# Mutating a nanobody against a bacterial dioxygenase

The target is a bacterial protein of the phytanoyl-CoA dioxygenase family.

Target sequence: MIGPDIKLYQDQLFMKPARVGSRQPYHQDQPLGFHVDPPDMVTCWAPMDRASVENGCLWVLPGTHRSGVIPKEKWKEYEAQSLAGQLTGEEKAIELEVGDCSFHHGLLLHSSRANSSPQRRRGYATHYVSSHCRYTGPSGKSDALLMRGRSIPGRV

Starting nanobody, numbered sequentially along the chain: QVQLVESGGGLVQAGDSLRLSCAASGRTEGIDKAAWFRQAPGKEREFVAAIYWIDGYAYYADSVRGRFTISKDNAKNTVNLRMNSLKSEDTAIYYCAAAVLTRSTPRRVRSITVYWGQGTQVTVSS

Predicted starting complex, target first:
Amino acid sequence: MIGPDIKLYQDQLFMKPARVGSRQPYHQDQPLGFHVDPPDMVTCWAPMDRASVENGCLWVLPGTHRSGVIPKEKWKEYEAQSLAGQLTGEEKAIELEVGDCSFHHGLLLHSSRANSSPQRRRGYATHYVSSHCRYTGPSGKSDALLMRGRSIPGRV
Amino acid sequence: QVQLVESGGGLVQAGDSLRLSCAASGRTEGIDKAAWFRQAPGKEREFVAAIYWIDGYAYYADSVRGRFTISKDNAKNTVNLRMNSLKSEDTAIYYCAAAVLTRSTPRRVRSITVYWGQGTQVTVSS
Repeated sequence: MIGPDIKLYQDQLFMKPARVGSRQPYHQDQPLGFHVDPPDMVTCWAPMDRASVENGCLWVLPGTHRSGVIPKEKWKEYEAQSLAGQLTGEEKAIELEVGDCSFHHGLLLHSSRANSSPQRRRGYATHYVSSHCRYTGPSGKSDALLMRGRSIPGRV
Repeated sequence: QVQLVESGGGLVQAGDSLRLSCAASGRTEGIDKAAWFRQAPGKEREFVAAIYWIDGYAYYADSVRGRFTISKDNAKNTVNLRMNSLKSEDTAIYYCAAAVLTRSTPRRVRSITVYWGQGTQVTVSS
């Protein structure tokens, strides 16, 4: 996916509480603060509770990562189309058991729905990048953790 | 296999109200969303309203927001569209649609299949 030289850019814990968990509209990960160029990144998403349609599992639009960075104002258009039922046949729900994980490209459009069920849904996301990416963040340097292969001087 | 049958259409005057109903039968336990679309003569089919089956979250096209209300009855497997303050521009064939999830299996990707009703005519005279 992103080559033999891999760094961990960031990890995050997400929680959709029982009955009141908020929806996350369609978005791409990389434009939301992952300051790498090229956008050679992948997100591993691992449920800490069983993830199902009923409690807010991930939904994806396969192949959308090939469109590059999509302007954020256009993300609303995908969200509106999903709500209007116009993405049926394209959207896929990704249901996972604890101990499973899914990988998605940092430019893949994905979402999760509200959790109105009595079962909470915790997810753990780890964001990996190629060691060869340039860091474009405001600090001028990154502190990504080497996970495999080697670091490249002057890169992430 | 889900079958959808619309009812409640007819001829009304501008300013009137109508209530459309859509009855679902067959494999209804898999319904994810239901929606109403409409198609006026010479125009493309357009979205009217949708409702999520699990939590009842509803979404409307701008042209009908505030005038139309979508609702569901899970026990009867029906989707309703109450249309208030009707305009001549609302004249169309109204179609019910249901987005149905493929069968649930652990750790498997689920897809959506869409089923359509045959439509019911709404005519609003001025």

Every structure and outcome here is a computed prediction, not something measured in a lab.

## 1. V114→T

As a result of V114→T, predicted affinity holds about steady, and the starting design remains the current lead. In the nanobody's CDR3 loop, V114 rests against the target's helical T88. Threonine, similar in size but more polar, only grazes target L83 and G85. Elsewhere, binder D32, K33 and F37 gain packing while Y57 and I112 lose some, so the changes may cancel out.

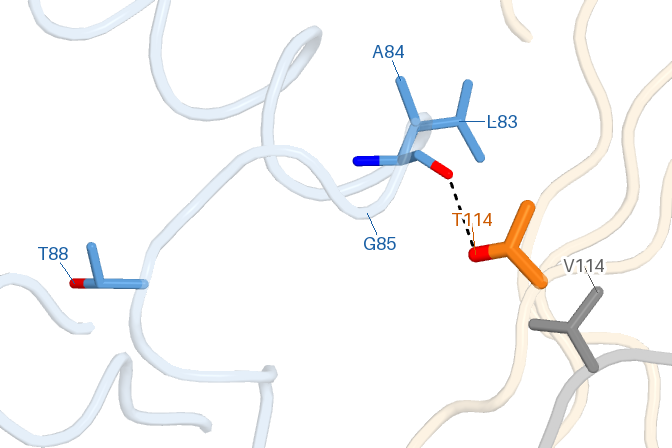
V114→T near target L83, A84, G85 and T88, with the old side chain gray, the new one orange and target residues blue. These views use one predicted model apiece and draw its polar contacts as dashes; the discussion ignores those that don't recur across predictions.

## 2. R108→Y

Following R108→Y, modelled binding is essentially unaltered, so the lead stays. R108, in CDR3, only brushes A93 and E95 on a target loop. Tyrosine lies against target L96 and D100, and its backbone hydrogen-bonds to that of E95. These added contacts bring no clear benefit.

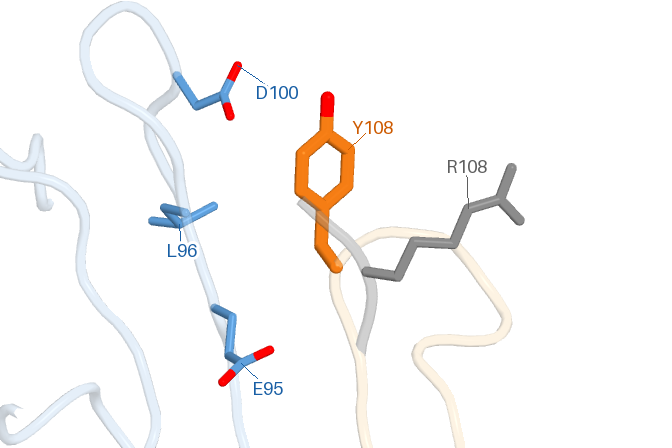
R108→Y with target E95, L96 and D100.

## 3. I54→G/T102→I/V114→T

After I54→G/T102→I/V114→T, predicted affinity is lower, and the mutant is dropped. It has no reliable bound pose to inspect. In the lead, I54 of CDR2 touches the target's E54, T102 of CDR3 has no steady partner, and V114 meets target T88. Since V114→T was neutral alone, suspicion falls on the other two mutations or on the combination.

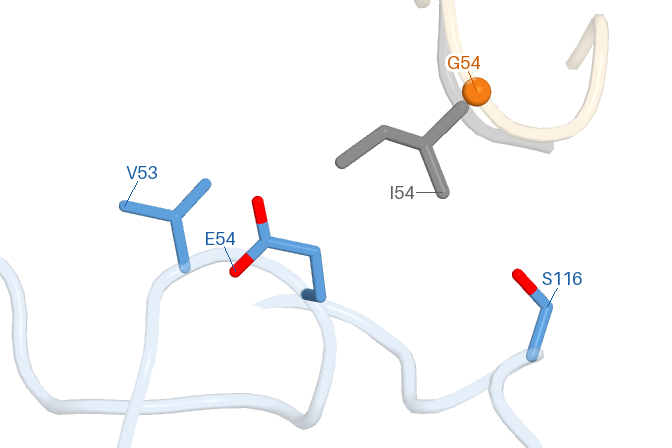
I54→G overlaid on the earlier pose, with target V53, E54 and S116.

## 4. A99→L/S104→K/R108→I

A99→L/S104→K/R108→I, when placed in the current lead, shifts predicted binding sharply for the worse. The mutant cannot be placed on the target with confidence and is set aside. Among these CDR3 residues, S104 had hydrogen-bonded to target E95, while A99 just reached T88 and R108 skimmed A93 and E95. Losing the serine's bond or adding greasy side chains could be responsible, but the effects cannot be separated.

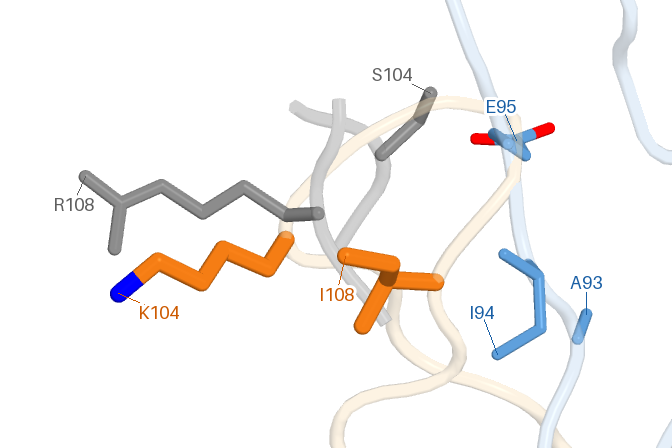
R108→I and S104→K overlaid on the earlier pose, with target A93, I94 and E95.

## 5. K33→S/Y59→W/P106→H

The K33→S/Y59→W/P106→H mutant's affinity is estimated to be far below the lead's, and no convincing pose emerges. In the lead, K33 of CDR1 forms a salt bridge with target E91 and a hydrogen bond to the backbone of S82, both probably beyond a serine's reach. Y59 of CDR2 covers the target helix at A80, L83 and A84, where tryptophan might be too bulky. P106 of CDR3 has no steady contact but may shape its loop. Any of the three mutations could be at fault.

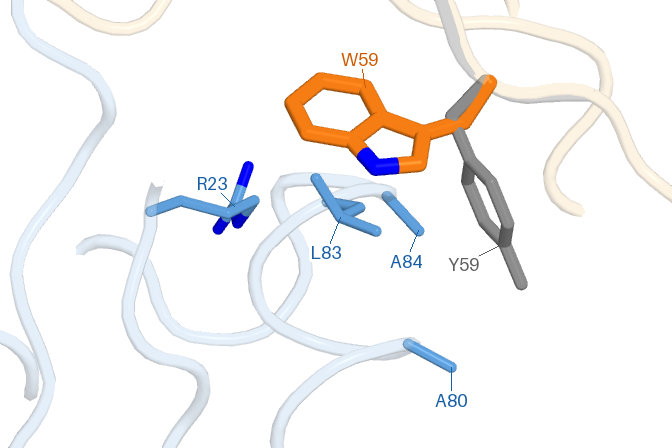
Y59→W overlaid on the earlier pose, with target R23, A80, L83 and A84.

## 6. A50→G/S111→L/I112→F

As a result of A50→G/S111→L/I112→F, expected affinity drops steeply, leaving no dependable pose. A50 of CDR2 had only lightly touched target L83. In CDR3, S111 had hydrogen-bonded to target K92, which a leucine side chain cannot do, and I112 had nestled against target W59 and T88, where a phenyl ring may not fit. The blame cannot be assigned, and none of the three is kept.

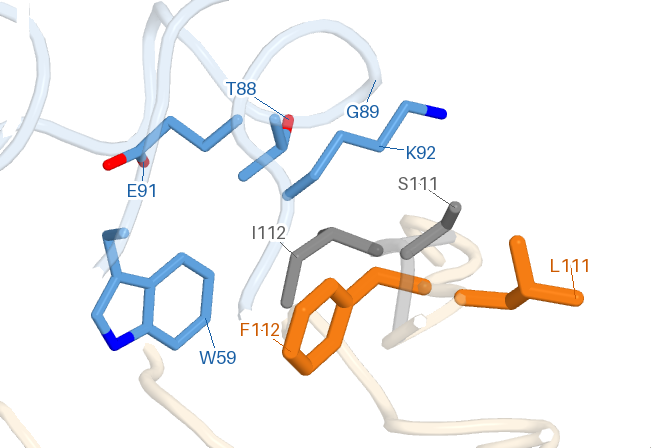
I112→F and S111→L overlaid on the earlier pose, with target W59, T88, E91 and K92.

## 7. R108→L

Following R108→L, predicted binding is greatly reduced, and the mutant finds no clear place on the target. The arginine's faint contacts with target A93 and E95 do not explain so large a loss. Tyrosine was tolerated here, so positive charge is not required. A purely aliphatic side chain may suit this spot beside an acidic loop poorly, which would also fit the mutant containing R108→I.

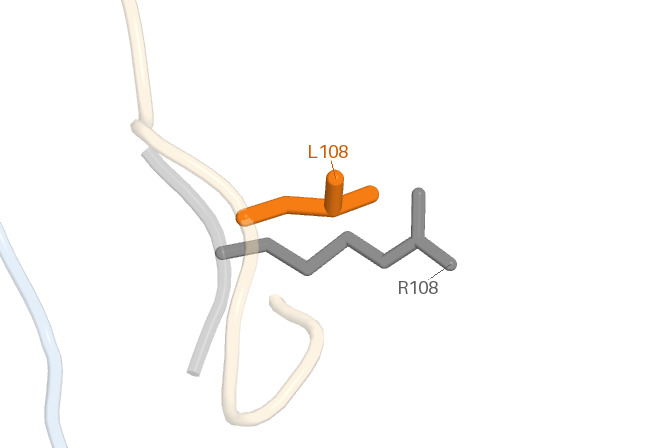
R108→L, with no target residue close enough to be drawn.

## 8. L101→V/R108→K/V114→T

After L101→V/R108→K/V114→T, predicted affinity is higher, and this mutant becomes the current lead, carrying all three CDR3 mutations forward. V101 keeps the leucine's hydrophobic packing on target V53 and W59. K108 engages where arginine hardly did, with a salt bridge to target D100 and a backbone-to-backbone hydrogen bond with E95. T114 retains only a light touch on target T88.

In CDR1, D32 now leans on target W59, and K33 adds packing and a hydrogen bond with target S82. Pairing lysine with aspartate is an appealing explanation for the gain, but neither R108→K nor L101→V has been tested alone.

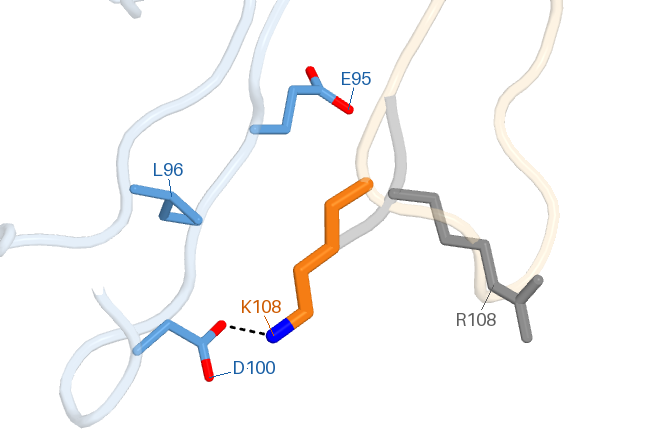
R108→K with target E95, L96 and D100.

## 9. Y52→L/I54→D/Y57→T

Y52→L/I54→D/Y57→T, when introduced into the new lead, moves modelled binding far in the unfavorable direction and yields no trustworthy pose. All three sit in CDR2. In the lead, Y52 lies against target R23, E79, L83 and R113 and hydrogen-bonds to E79 and S82. Y57 also covers R23 and L83, while I54 now contacts target A114. Removing both aromatic rings plausibly strips much of the cover from L83, though the new aspartate may contribute too.

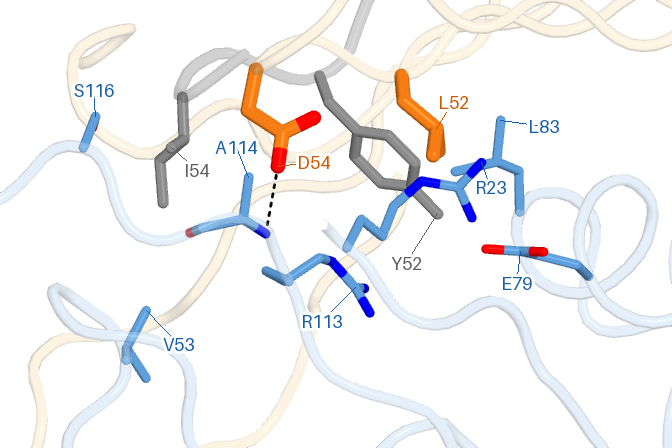
Y52→L and I54→D with target R23, E79, L83, R113 and A114.

## 10. K33→D

The K33→D mutant's affinity is estimated to be much lower than the lead's, with no settled pose. K33 had packed against target S82 and L83, hydrogen-bonded to S82 and paired with E91, despite lying near the similarly charged R113. Aspartate might suit that arginine, but it is short and would repel E91. The site appears to need lysine's reach, its charge or both.

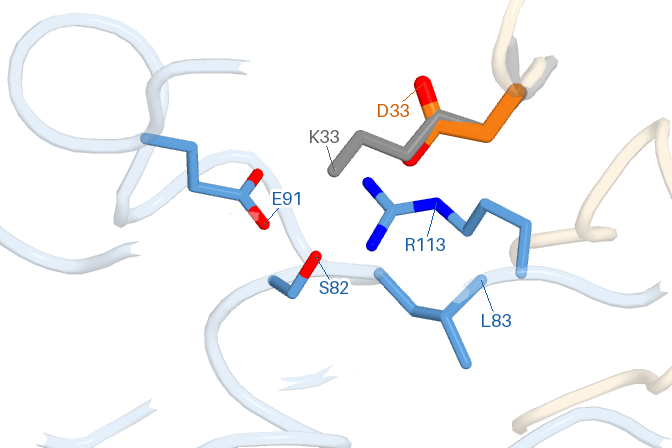
K33→D overlaid on the earlier pose, with target S82, L83, E91 and R113.

## 11. K33→Y/Y57→V/V109→L

As a result of K33→Y/Y57→V/V109→L, predicted affinity falls a long way, and the binding mode is uncertain. Tyrosine cannot reproduce K33's salt bridge to target E91, and valine offers less surface than Y57 did to target R23 and L83. In CDR3, leucine adds bulk where V109 had fitted against target K92 and I94. The result is consistent with a need for K33, although this mutant does not isolate it.

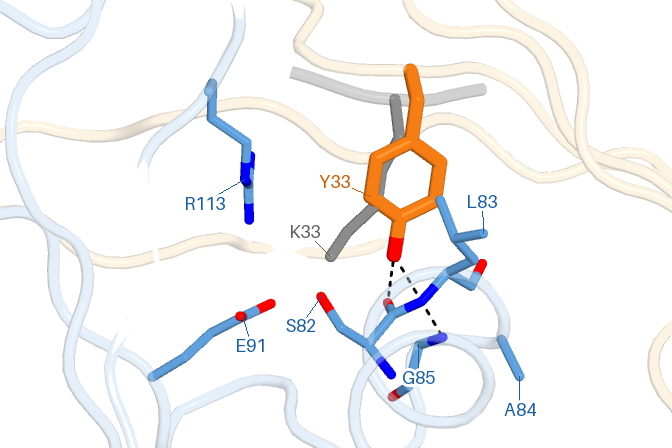
K33→Y with target S82, L83, E91 and R113.

## 12. D55→F/V101→I/S111→T

Following D55→F/V101→I/S111→T, computed binding is much weaker, without a credible pose. D55 of CDR2 had formed a salt bridge with target R23 and touched A114, and phenylalanine removes that charge. The other mutations are milder, each adding a methyl group: V101 had rested on target V53 and W59, and S111 had bonded to K92. Chemistry makes D55→F the first suspect, but it is not tested separately.

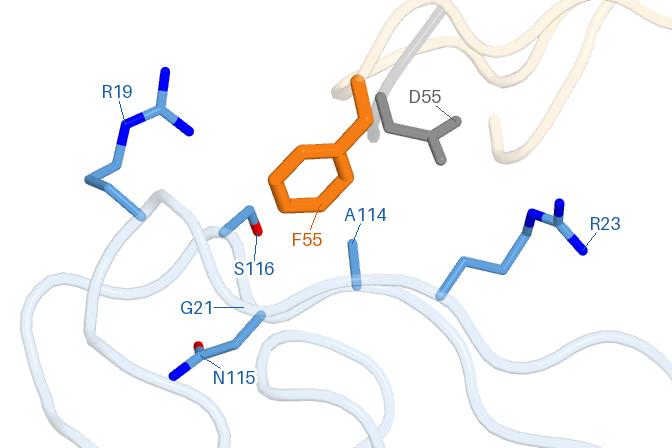
D55→F with target R19, R23, A114 and S116.

## 13. Y52→L

After Y52→L, expected affinity is far lower, and the lead is unchanged. Leucine still reaches target L83 but gives up the tyrosine's packing on R23, E79 and R113 and its hydrogen bonds to E79 and S82. Binder K33 and A50 also lose packing on the helix, and a new hydrogen bond from T114 to target T88 does not compensate. Hydrophobicity alone seems insufficient here, and this mutation could by itself account for mutant 9.

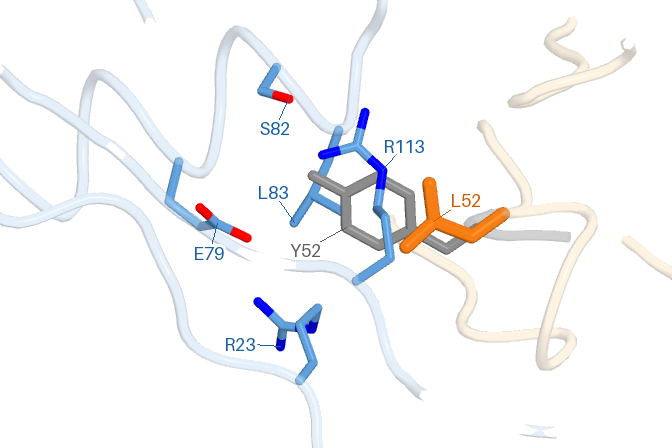
Y52→L with target R23, E79, S82, L83 and R113.

## 14. I54→G

I54→G, when placed in the current lead, favorably shifts predicted binding, and the mutant takes over as lead. The isoleucine had rested on target A114, whereas glycine only skims S116, so the contacts do not explain the gain. Glycine's flexibility may help CDR2 settle around Y52 and D55. The same mutation was part of mutant 3, whose loss now points toward T102→I or the different sequence background.

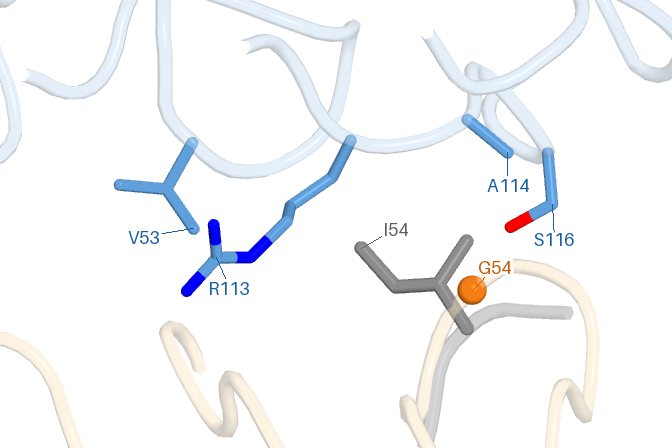
I54→G with target V53, R113, A114 and S116.

## 15. K108→H

The K108→H mutant's affinity is estimated to be close to the lead's, so lysine stays. Histidine gives up the salt bridge and packing with target D100. It keeps the backbone pairing with E95, adds another hydrogen bond to that residue's backbone and leans on L96. The salt bridge therefore looks replaceable. Every side chain tolerated here (arginine, tyrosine, lysine and histidine) has a polar group.

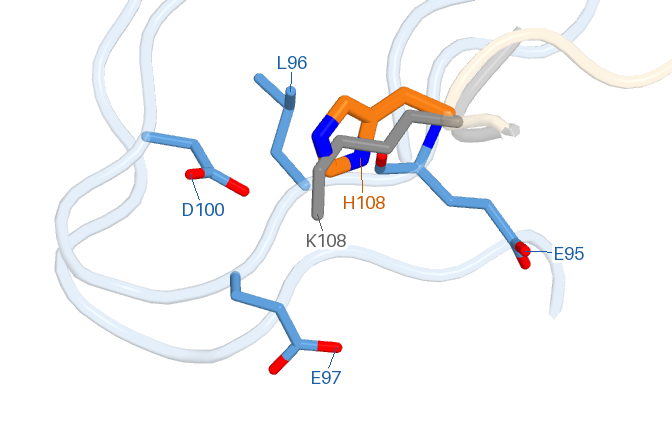
K108→H with target E95, L96, E97 and D100.

## 16. Y52→D

As a result of Y52→D, modelled affinity decreases sharply, and the mutant is discarded. Aspartate forms a salt bridge with target R23 but loses the tyrosine's packing and its hydrogen bonds to E79 and S82. The nanobody shifts position, pulling D32 off target W59 and breaking K33's bond to the S82 backbone. Taken with Y52→L, this suggests the site wants a large ring with a polar tip.

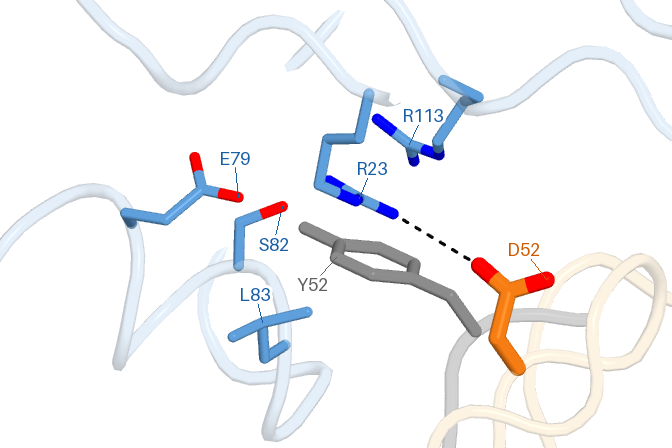
Y52→D with target R23, E79, S82, L83 and R113.

## 17. D55→Y

Following D55→Y, predicted binding is severely reduced, no firm pose is found, and the lead stays. Tyrosine cannot replace the aspartate's salt bridge with target R23, and its ring may crowd A114. The mutant containing D55→F fared similarly, so a small acidic side chain seems to suit this spot, although charge and size have not been tested separately.

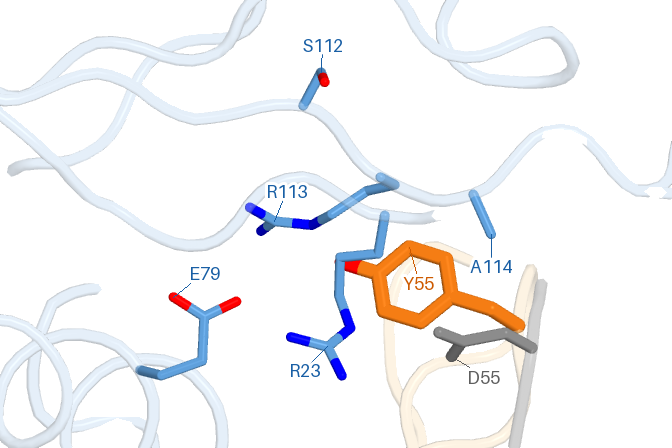
D55→Y overlaid on the earlier pose, with target R23, E79, R113 and A114.

## The final design

The best design overall is mutant 14, carrying I54→G/L101→V/R108→K/V114→T. It is predicted to bind far better than the starting nanobody, with moderate confidence in the modelled interface.

Final sequence: QVQLVESGGGLVQAGDSLRLSCAASGRTEGIDKAAWFRQAPGKEREFVAAIYWGDGYAYYADSVRGRFTISKDNAKNTVNLRMNSLKSEDTAIYYCAAAVVTRSTPRKVRSITTYWGQGTQVTVSS

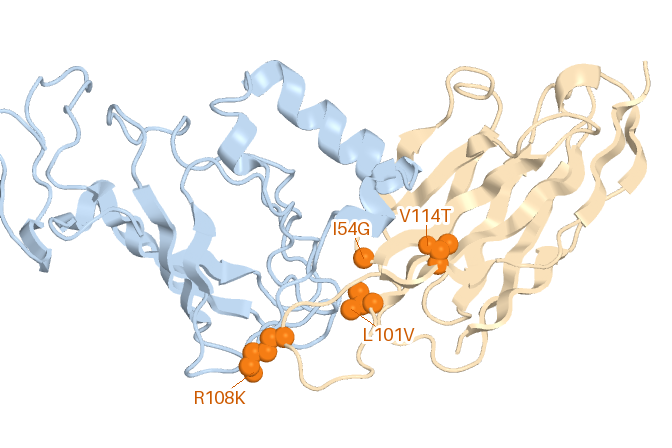
The final complex, with the target pale blue, the binder pale orange and side chains that differ from the start as orange spheres.

## What this target wants

The predictions favor a binder that covers the target helix around L83 and pairs with the charges beside it. Single mutations give the clearest support to three binder residues: Y52, whose ring packs on L83 while it hydrogen-bonds to E79 and S82; K33, a long cation reaching E91; and D55, a small anion facing R23. Binder Y57 and Y59 add aromatic cover over L83, though they were only changed in combinations.

In the final model, CDR3 follows the target loop from K92 to E95, with backbone hydrogen bonds from K108 and R110, salt bridges from R103 and R110 to E95, and a hydrogen bond from S111 to K92. Aliphatic side chains fill in around it: V101 and I112 on target W59, and V109 on target I94.

At binder position 108, the predictions favor a side chain with a polar group, with lysine and histidine about equal. They prefer glycine to isoleucine at 54 and accept valine or threonine at 114. They argue against leucine at 108, leucine or aspartate at 52, a reversed charge at 33 and an aromatic ring at 55.